The target is a ribonuclease HI family protein from Mesoaciditogaceae.

Target sequence: MLNVSDEILIRTDGGSNPNPGNAGCAFTVEQEGKLLCAHCEYVGIKTNNQAEYMALIMAIEYVKSNSMLKKKDILVLSDSQLLVNQMNGEYKVKSEEIKILWSKVMKLIAGMSVTFKWISRDENHVSDFLVRFVRGEKHLE

Starting minibinder: SEEEREAREKLEELKRVVKELKESEESEEARELYEELEYLLEILAGIESYKSISRLIDRAINRARAVRRRQ

Structure prediction before any mutation:
Amino acid sequence: MLNVSDEILIRTDGGSNPNPGNAGCAFTVEQEGKLLCAHCEYVGIKTNNQAEYMALIMAIEYVKSNSMLKKKDILVLSDSQLLVNQMNGEYKVKSEEIKILWSKVMKLIAGMSVTFKWISRDENHVSDFLVRFVRGEKHLE
Amino acid sequence: SEEEREAREKLEELKRVVKELKESEESEEARELYEELEYLLEILAGIESYKSISRLIDRAINRARAVRRRQ
């Protein structure tokens, strides 16, 4: 009971194989242990890092569109150490392509309570599955 | 709501399509897909709102039907 949180948990993942290559993005949204949303989307030819940022953008846009969610404390969980460290100000964003996406996230989260935390891939298996699932859809054409 | 009812009906349709794929399985492609779709169904079993997953369900149904037609 004391450890139950009403914060919004967002898990994101994005990736391509090969890199760059056919890329997928996915996110889930949870609150109080309940799954509120699951989404995945094929995003064309992208690098792994582009897909990771695009997945984050999609997730934040979902939360912003929902008045009951956007005012909550939001915890973003990602298995991308680069993304997490860049969003937390620990790493500089040098790639111009990634800087565009990073800047978009910064604009979107202005006025929101958002924290970024790294998690292992094993802790992100649902998002990882959804990315692979949507990329597999493309191969079946 | 109407959207929730439609999403629940789509989820039941997905369950039927996955069962048919499993029963008519003739290829490695079909076997791999129904295993993936069974895992997807486990993920979705706990979801609060079925309407939030409607597009994911549509994609899964379409994919299963495409694999069946190639067999």
């Amino acid at each position: 009971m004391l450890n139950v949180s009403d914060e919004i948990l967002i898990r994101t993942d994005g990736g391509s194989n090969p890199n760059p290559g056919n890329a997928g993005c996915a996110f889930t949204v949870e609150q109080e242990g309940k799954l509120l949303c699951a989404h995945c989307e094929y995003v064309g030819i992208k690098t792994n890092n582009q897909a990771e940022y695009m997945a984050l953008i999609m997730a934040i846009e979902y939360v912003k569109s929902n008045s009951m969610l956007k005012k909550k404390d939001i915890l973003v969980l990602s298995d991308s150490q680069l993304l997490v460290n860049q969003m937390n100000g620990e790493y500089k964003v040098k790639s111009e392509e990634i800087k565009i996406l990073w800047s978009k996230v910064m604009k979107l989260i202005a006025g929101m309570s958002v924290t970024f935390k790294w998690i292992s891939r094993d802790e992100n298996h649902v998002s990882d599955f959804l990315v692979r699932f949507v990329r597999g859809e493309k191969h079946l054409e | 709501s109407e959207e929730e009812r439609e999403a629940r009906e789509k989820l039941e349709e997905l369950k039927r399509v996955v069962k048919e794929l499993k029963e008519s399985e003739e290829s490695e492609e079909a076997r791999e897909l129904y295993e993936e779709l069974e895992y997807l169904l486990e993920i979705l079993a706990g979801i609060e709102s079925y309407k939030s997953i409607s597009r994911l369900i549509d994609r899964a149904i379409n994919r299963a039907r495409a694999v069946r037609r190639r067999q």

Every structure and outcome here is computed rather than measured, with binding judged by scoring the predicted interface.

## Mutant 1: I47A

I47A leaves computed binding about where it was. The binder's I47 sits in the loop between helices 2 and 3 and rests against target L35, which the shorter alanine only grazes. That hydrophobic contact seems to count for little, and the starting design remains the baseline.

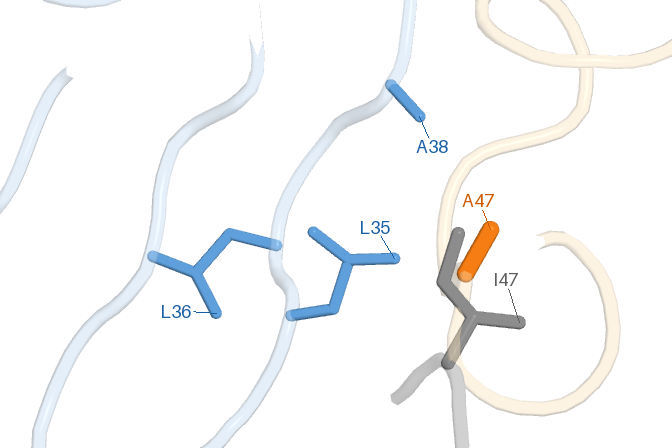
I47A beside target L35, L36 and A38, with the old side chain in gray, the new one in orange and target residues in blue. These views use one predicted model apiece and draw its polar contacts as dashes; the description keeps to bonds found in a majority of the models.

## Mutant 2: I53L

With I53L, in the binder's helix 3, the modelled interaction is essentially unchanged. Leucine settles against target A38, which isoleucine hardly reached, while binder R63 stops packing against target F133. The two shifts may offset each other, and the substitution is not kept.

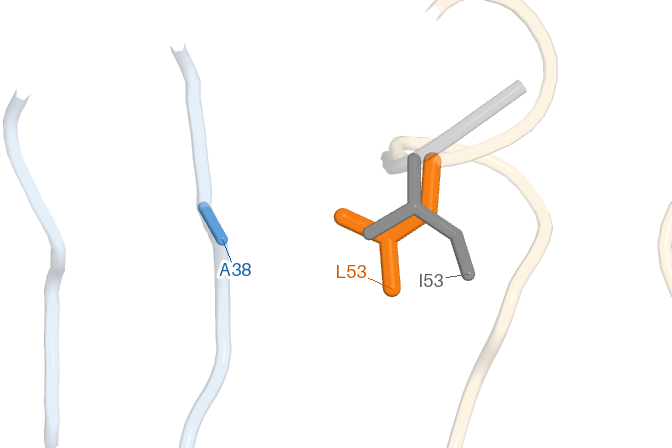
I53L next to target A38.

## Mutant 3: E48Q

E48Q scores level with the baseline and is set aside. The binder's loop residue E48 packs against target L36 and makes a backbone-to-backbone hydrogen bond with target L35. Glutamine keeps both and also reaches target K34, while binder I47 picks up target C37. The negative charge appears dispensable here.

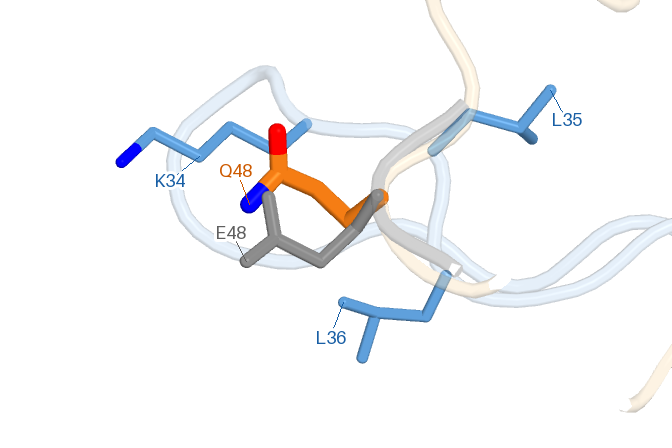
E48Q with target K34, L35 and L36.

## Mutant 4: I47L, E48D, R63H, V67A

Combining I47L, E48D, R63H and V67A gives a predicted loss. In the binder's loop, L47 adds a contact with target C37, but the shorter D48 loses target L36 and keeps only its backbone bond. In helix 3, H63 still lies against target F133 and E137 and gains L140, yet lacks arginine's hydrogen bond to the F133 backbone. Position 67 makes no steady contact either way. The missing interactions could explain the loss, though no single substitution can be blamed, and the baseline stands.

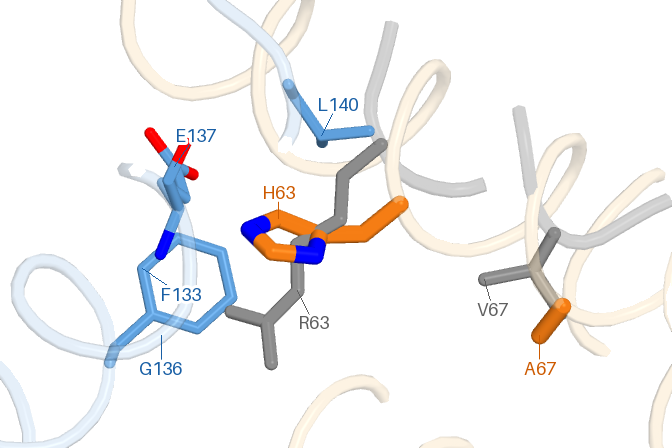
R63H and V67A with target F133, G136, E137 and L140.

## Mutant 5: I43F, S52Q, R59L, A60S

The modelled interface deteriorates sharply with I43F, S52Q, R59L and A60S. The binder can no longer be placed reliably, so only the old contacts offer clues. Its I43, in helix 2, lay against target V126 and F129, and its S52 hydrogen-bonded to the backbone of target L36. Larger side chains might crowd either site. Binder R59 and A60 only brushed the target. All four are discarded.

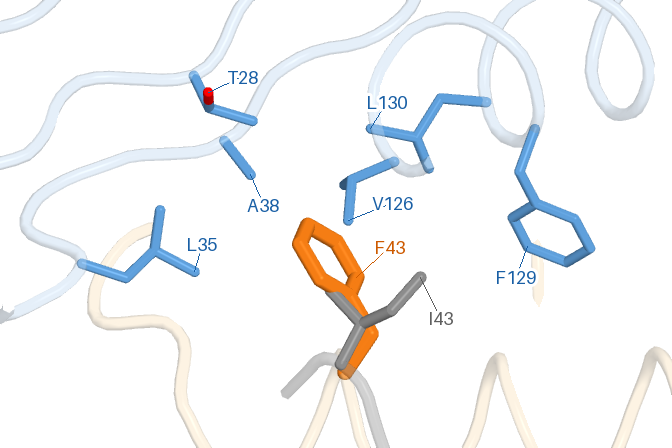
I43F among target T28, L35, A38, V126, F129 and L130.

## Mutant 6: E36K, L40G, R59Q, R70K

E36K, L40G, R59Q and R70K together cause a large predicted loss and are dropped. No trustworthy pose emerges. The binder's L40 covered target F129 and F133, and glycine both removes that hydrophobic surface and tends to destabilize a helix. It is a plausible cause, but E36K also reverses a charge beside target F129. Binder R59 and R70 had little or no contact to lose.

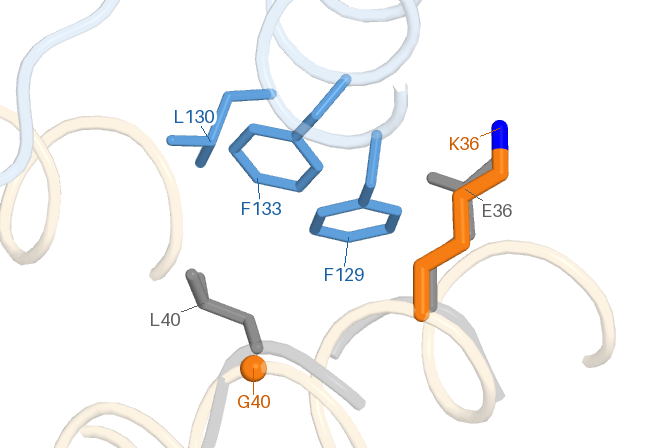
E36K and L40G, laid onto the earlier design's pose, with target F129, L130 and F133.

## Mutant 7: R59K, R68L

R59K with R68L makes the modelled interaction stronger. In the binder's helix 3, R59 only skimmed target V134 and E137, whereas lysine lies against E137 and forms a salt bridge with it. Binder I47 also gains target C37. Position 68 has no steady contact as either residue, so the charge pair is the likelier explanation, although it is not tested alone. Both substitutions enter the baseline.

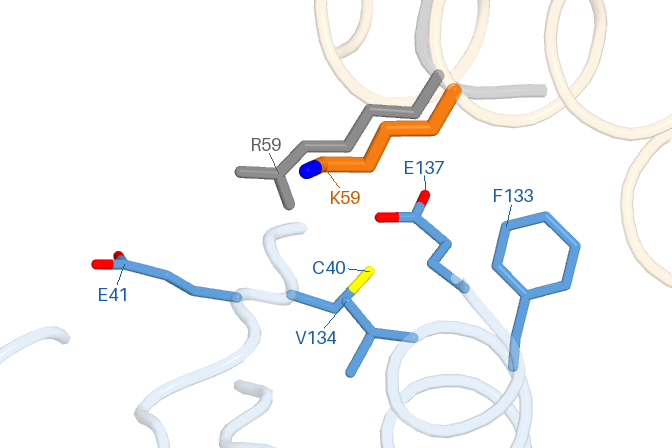
R59K with target C40, E41, F133, V134 and E137.

## Mutant 8: E25L, Y39E

Computed binding goes down with E25L and Y39E, and neither is retained. Binder position 25, in a loop, stays clear of the target. At position 39 in helix 2, glutamate still touches target F129, but a carboxylate is probably a poorer partner for that ring than tyrosine. Further away, binder I47 loses target C37, and binder S52 loses its bond to the target L36 backbone.

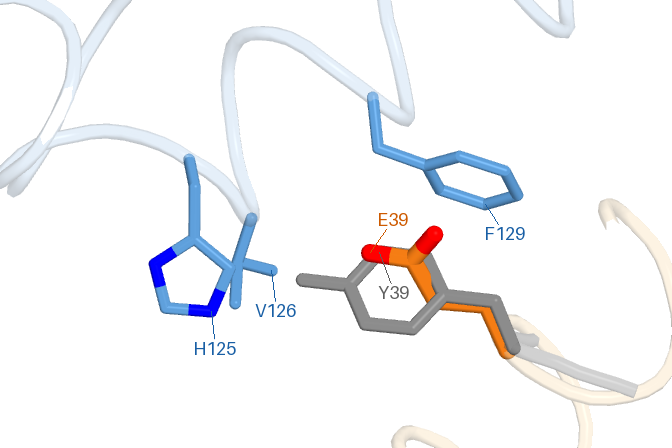
Y39E near target H125, V126 and F129.

## Mutant 9: L37K

L37K is far inferior by the score and is rejected. The binder's L37, in helix 2, packed against target F133, and with lysine there the prediction finds no dependable pose. As the only substitution, it accounts for the loss, presumably by putting a charge where a nonpolar side chain suits the aromatic ring or the binder's own packing.

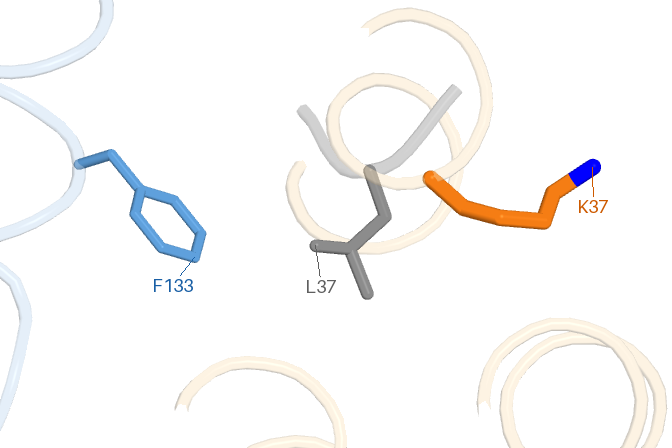
L37K, laid onto the earlier design's pose, beside target F133.

## Mutant 10: S52P

S52P brings neither a predicted gain nor a loss. Proline, early in the binder's helix 3, keeps the contact with target C37 but not serine's hydrogen bond to the target L36 backbone. Binder E48 also loses its backbone bond to target L35, while binder Y39 gains a hydrogen bond to target H125. These bonds seem partly exchangeable, and the baseline keeps serine.

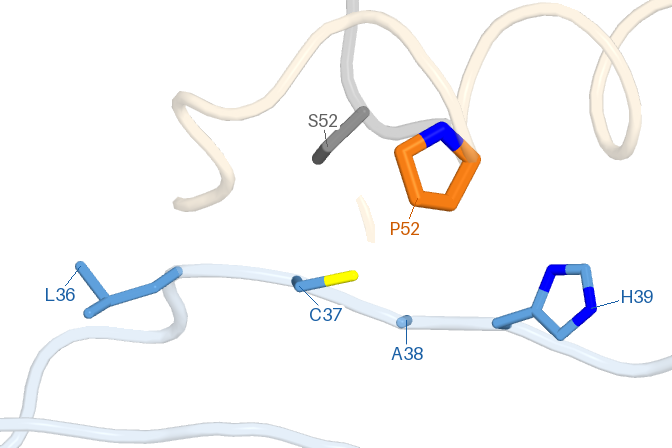
S52P with target L36, C37, A38 and H39.

## Mutant 11: E36Q, Y39F, I43H, E48Y

With E36Q, Y39F, I43H and E48Y, the modelled interaction becomes much weaker. The pose is too uncertain to read contacts from. The first three binder positions all lay against target F129, and E48 ran alongside target K34, L35 and L36. A polar histidine at the hydrophobic position 43, or a bulky tyrosine in the loop, could be responsible. None is carried forward.

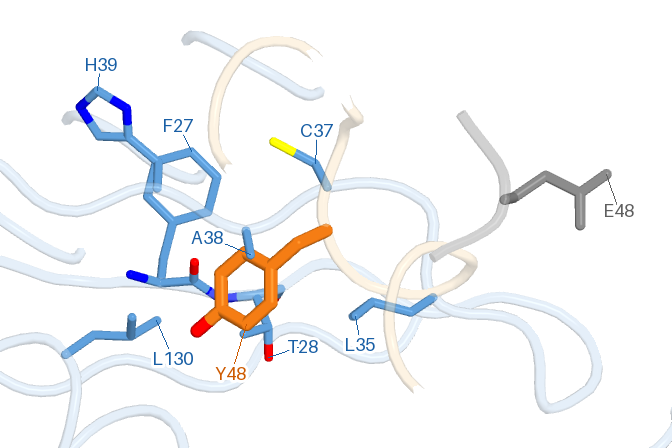
E48Y, laid onto the earlier design's pose, with target F27, T28, L35, C37, A38, H39 and L130.

## Mutant 12: E36R, L37K, L40D, E48A

Computed binding falls steeply for E36R, L37K, L40D and E48A, leaving the baseline in place. Again there is no credible pose. Three charged binder side chains now occupy positions that faced target F129 and F133, and alanine shortens the loop residue that touched target K34 and L36. L37K was enough for such a loss by itself, so we learn little about the others.

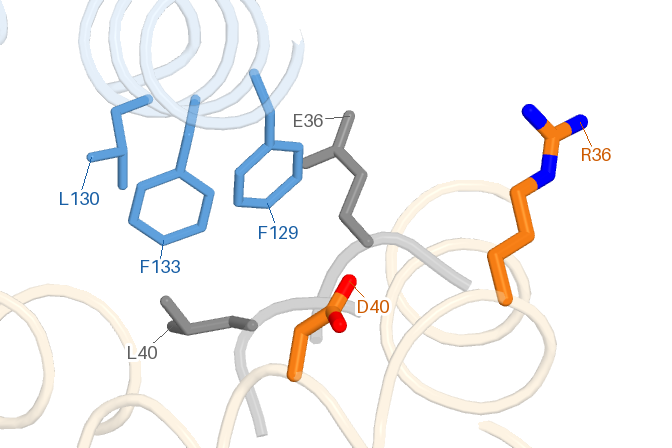
L40D and E36R, laid onto the earlier design's pose, with target F129, L130 and F133.

## Mutant 13: L21F

L21F produces a large predicted gain and joins the baseline. Position 21, in the binder's helix 1, has no steady target contact before or after. Instead, binder S49 gains a backbone-to-backbone hydrogen bond with target L36, and binder S52 moves its bond from the backbone of target L36 to that of A38. Binder I47 lets go of target C37, and binder L56 of target L130. The larger ring may adjust the binder's internal packing so that its loop pairs better with the target strand, but that is an inference.

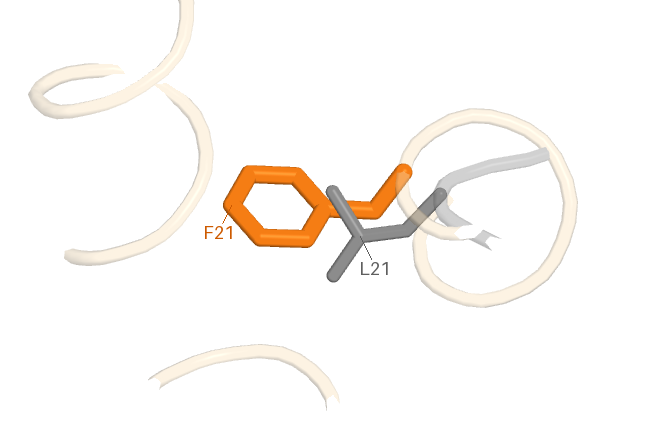
L21F, with no target residue close enough to be drawn.

## Mutant 14: E36Q, N62R

E36Q with N62R makes the modelled interface deteriorate markedly, and the pair is not adopted. Binder Q36 touches target F129 and F133 just as glutamate did, while R62, in helix 3, gives up asparagine's faint contact with target L140. The newly gained hydrogen bonds of binder S49 and S52 disappear, as does binder K59's contact with target C40. The local changes do not explain why.

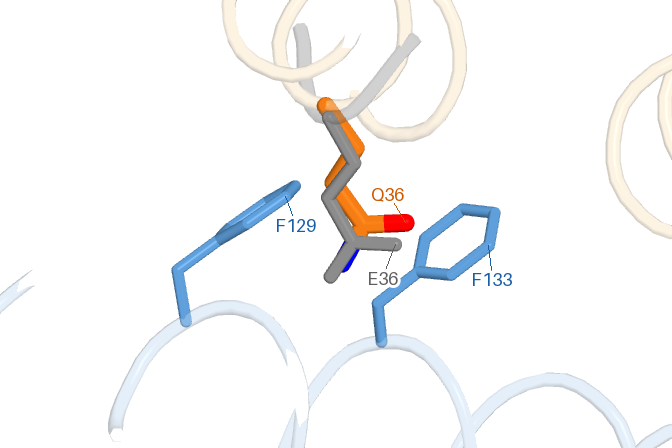
E36Q with target F129 and F133.

## Mutant 15: Y39E

Y39E, now alone, is a large predicted loss, so the binder keeps tyrosine. Glutamate still reaches target F129, but binder S49 loses its backbone bond, E48 comes away from target L36, and S52 switches back from the target A38 backbone to L36. This fits mutant 8 and suggests that the aromatic ring helps seat the whole binder.

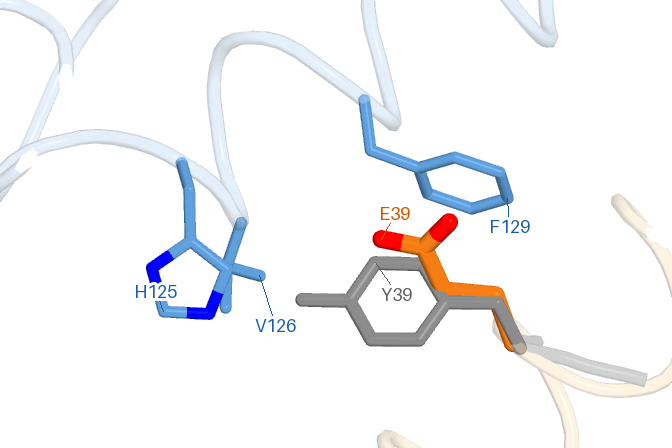
Y39E alongside target H125, V126 and F129.

## Mutant 16: E36Q, I43L, G46R, A64I

The mutant carrying E36Q, I43L, G46R and A64I is superior by the score and becomes the baseline. In the binder's helix 2, L43 keeps target V126 and trades F129 for L130. R46 lies against target L35, which glycine scarcely touched, probably using its aliphatic stem. Binder Q36 keeps both target phenylalanines, and I64 makes no steady contact. Elsewhere, binder R70 gains target H139 and binder L56 loses target A38. The credit cannot be divided, but Q36 is evidently tolerable in this setting, which casts suspicion on N62R in mutant 14.

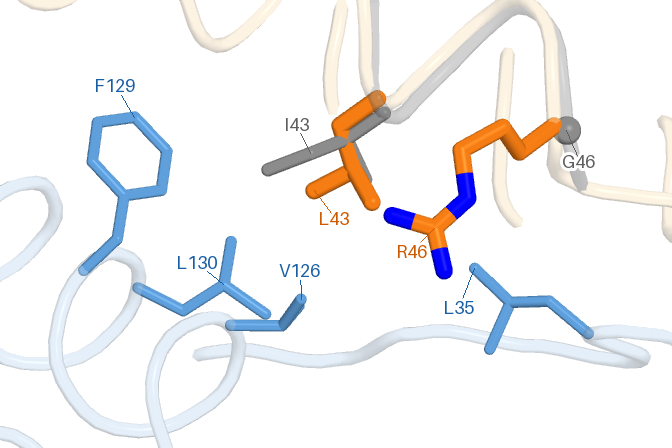
I43L and G46R with target L35, V126, F129 and L130.

## What the target wants

The best design is mutant 16, carrying L21F, E36Q, I43L, G46R, R59K, A64I and R68L. Its interface is confidently predicted, and its computed binding is far stronger than the starting design's.

Final sequence: SEEEREAREKLEELKRVVKEFKESEESEEARELYEQLEYLLELLARIESYKSISRLIDKAINRIRAVLRRQ

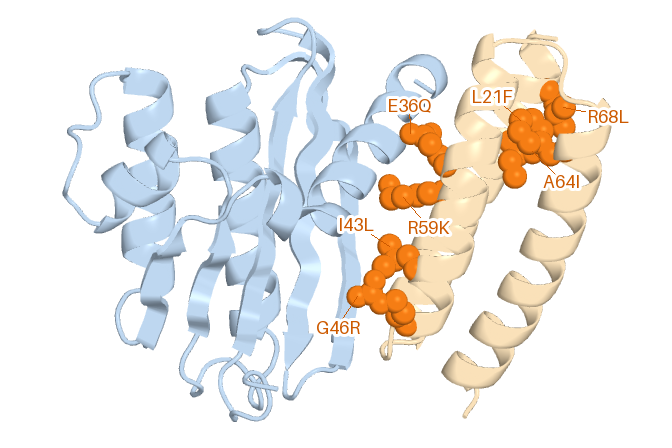
The final complex, with the target in pale blue, the binder in pale orange and side chains that differ from the start as orange spheres.

The predictions favor a largely hydrophobic face on binder helix 2 against target V126, F129, L130 and F133. That means tyrosine at 39, leucine at 40 and an aliphatic residue at 43, with glutamate or glutamine at 36 and leucine retained at 37.

Along the target strand, they favor backbone hydrogen bonds from binder E48, S49 and S52 to target L35, L36 and A38, with R46 and I47 covering target L35. Side chains at 47, 48 and 52 show some latitude, and phenylalanine at 21 appears to support this pairing indirectly. On helix 3, the best model uses lysine at 59 to pair with target E137 and arginine at 63 to bond to the target F133 backbone.

The clearest substitutions to avoid are L37K and Y39E, both of which put a charge beside the target's phenylalanines. Glycine or aspartate at 40, rings at 43 and arginine at 62 are also suspect, though their predicted losses come only in combination with other substitutions.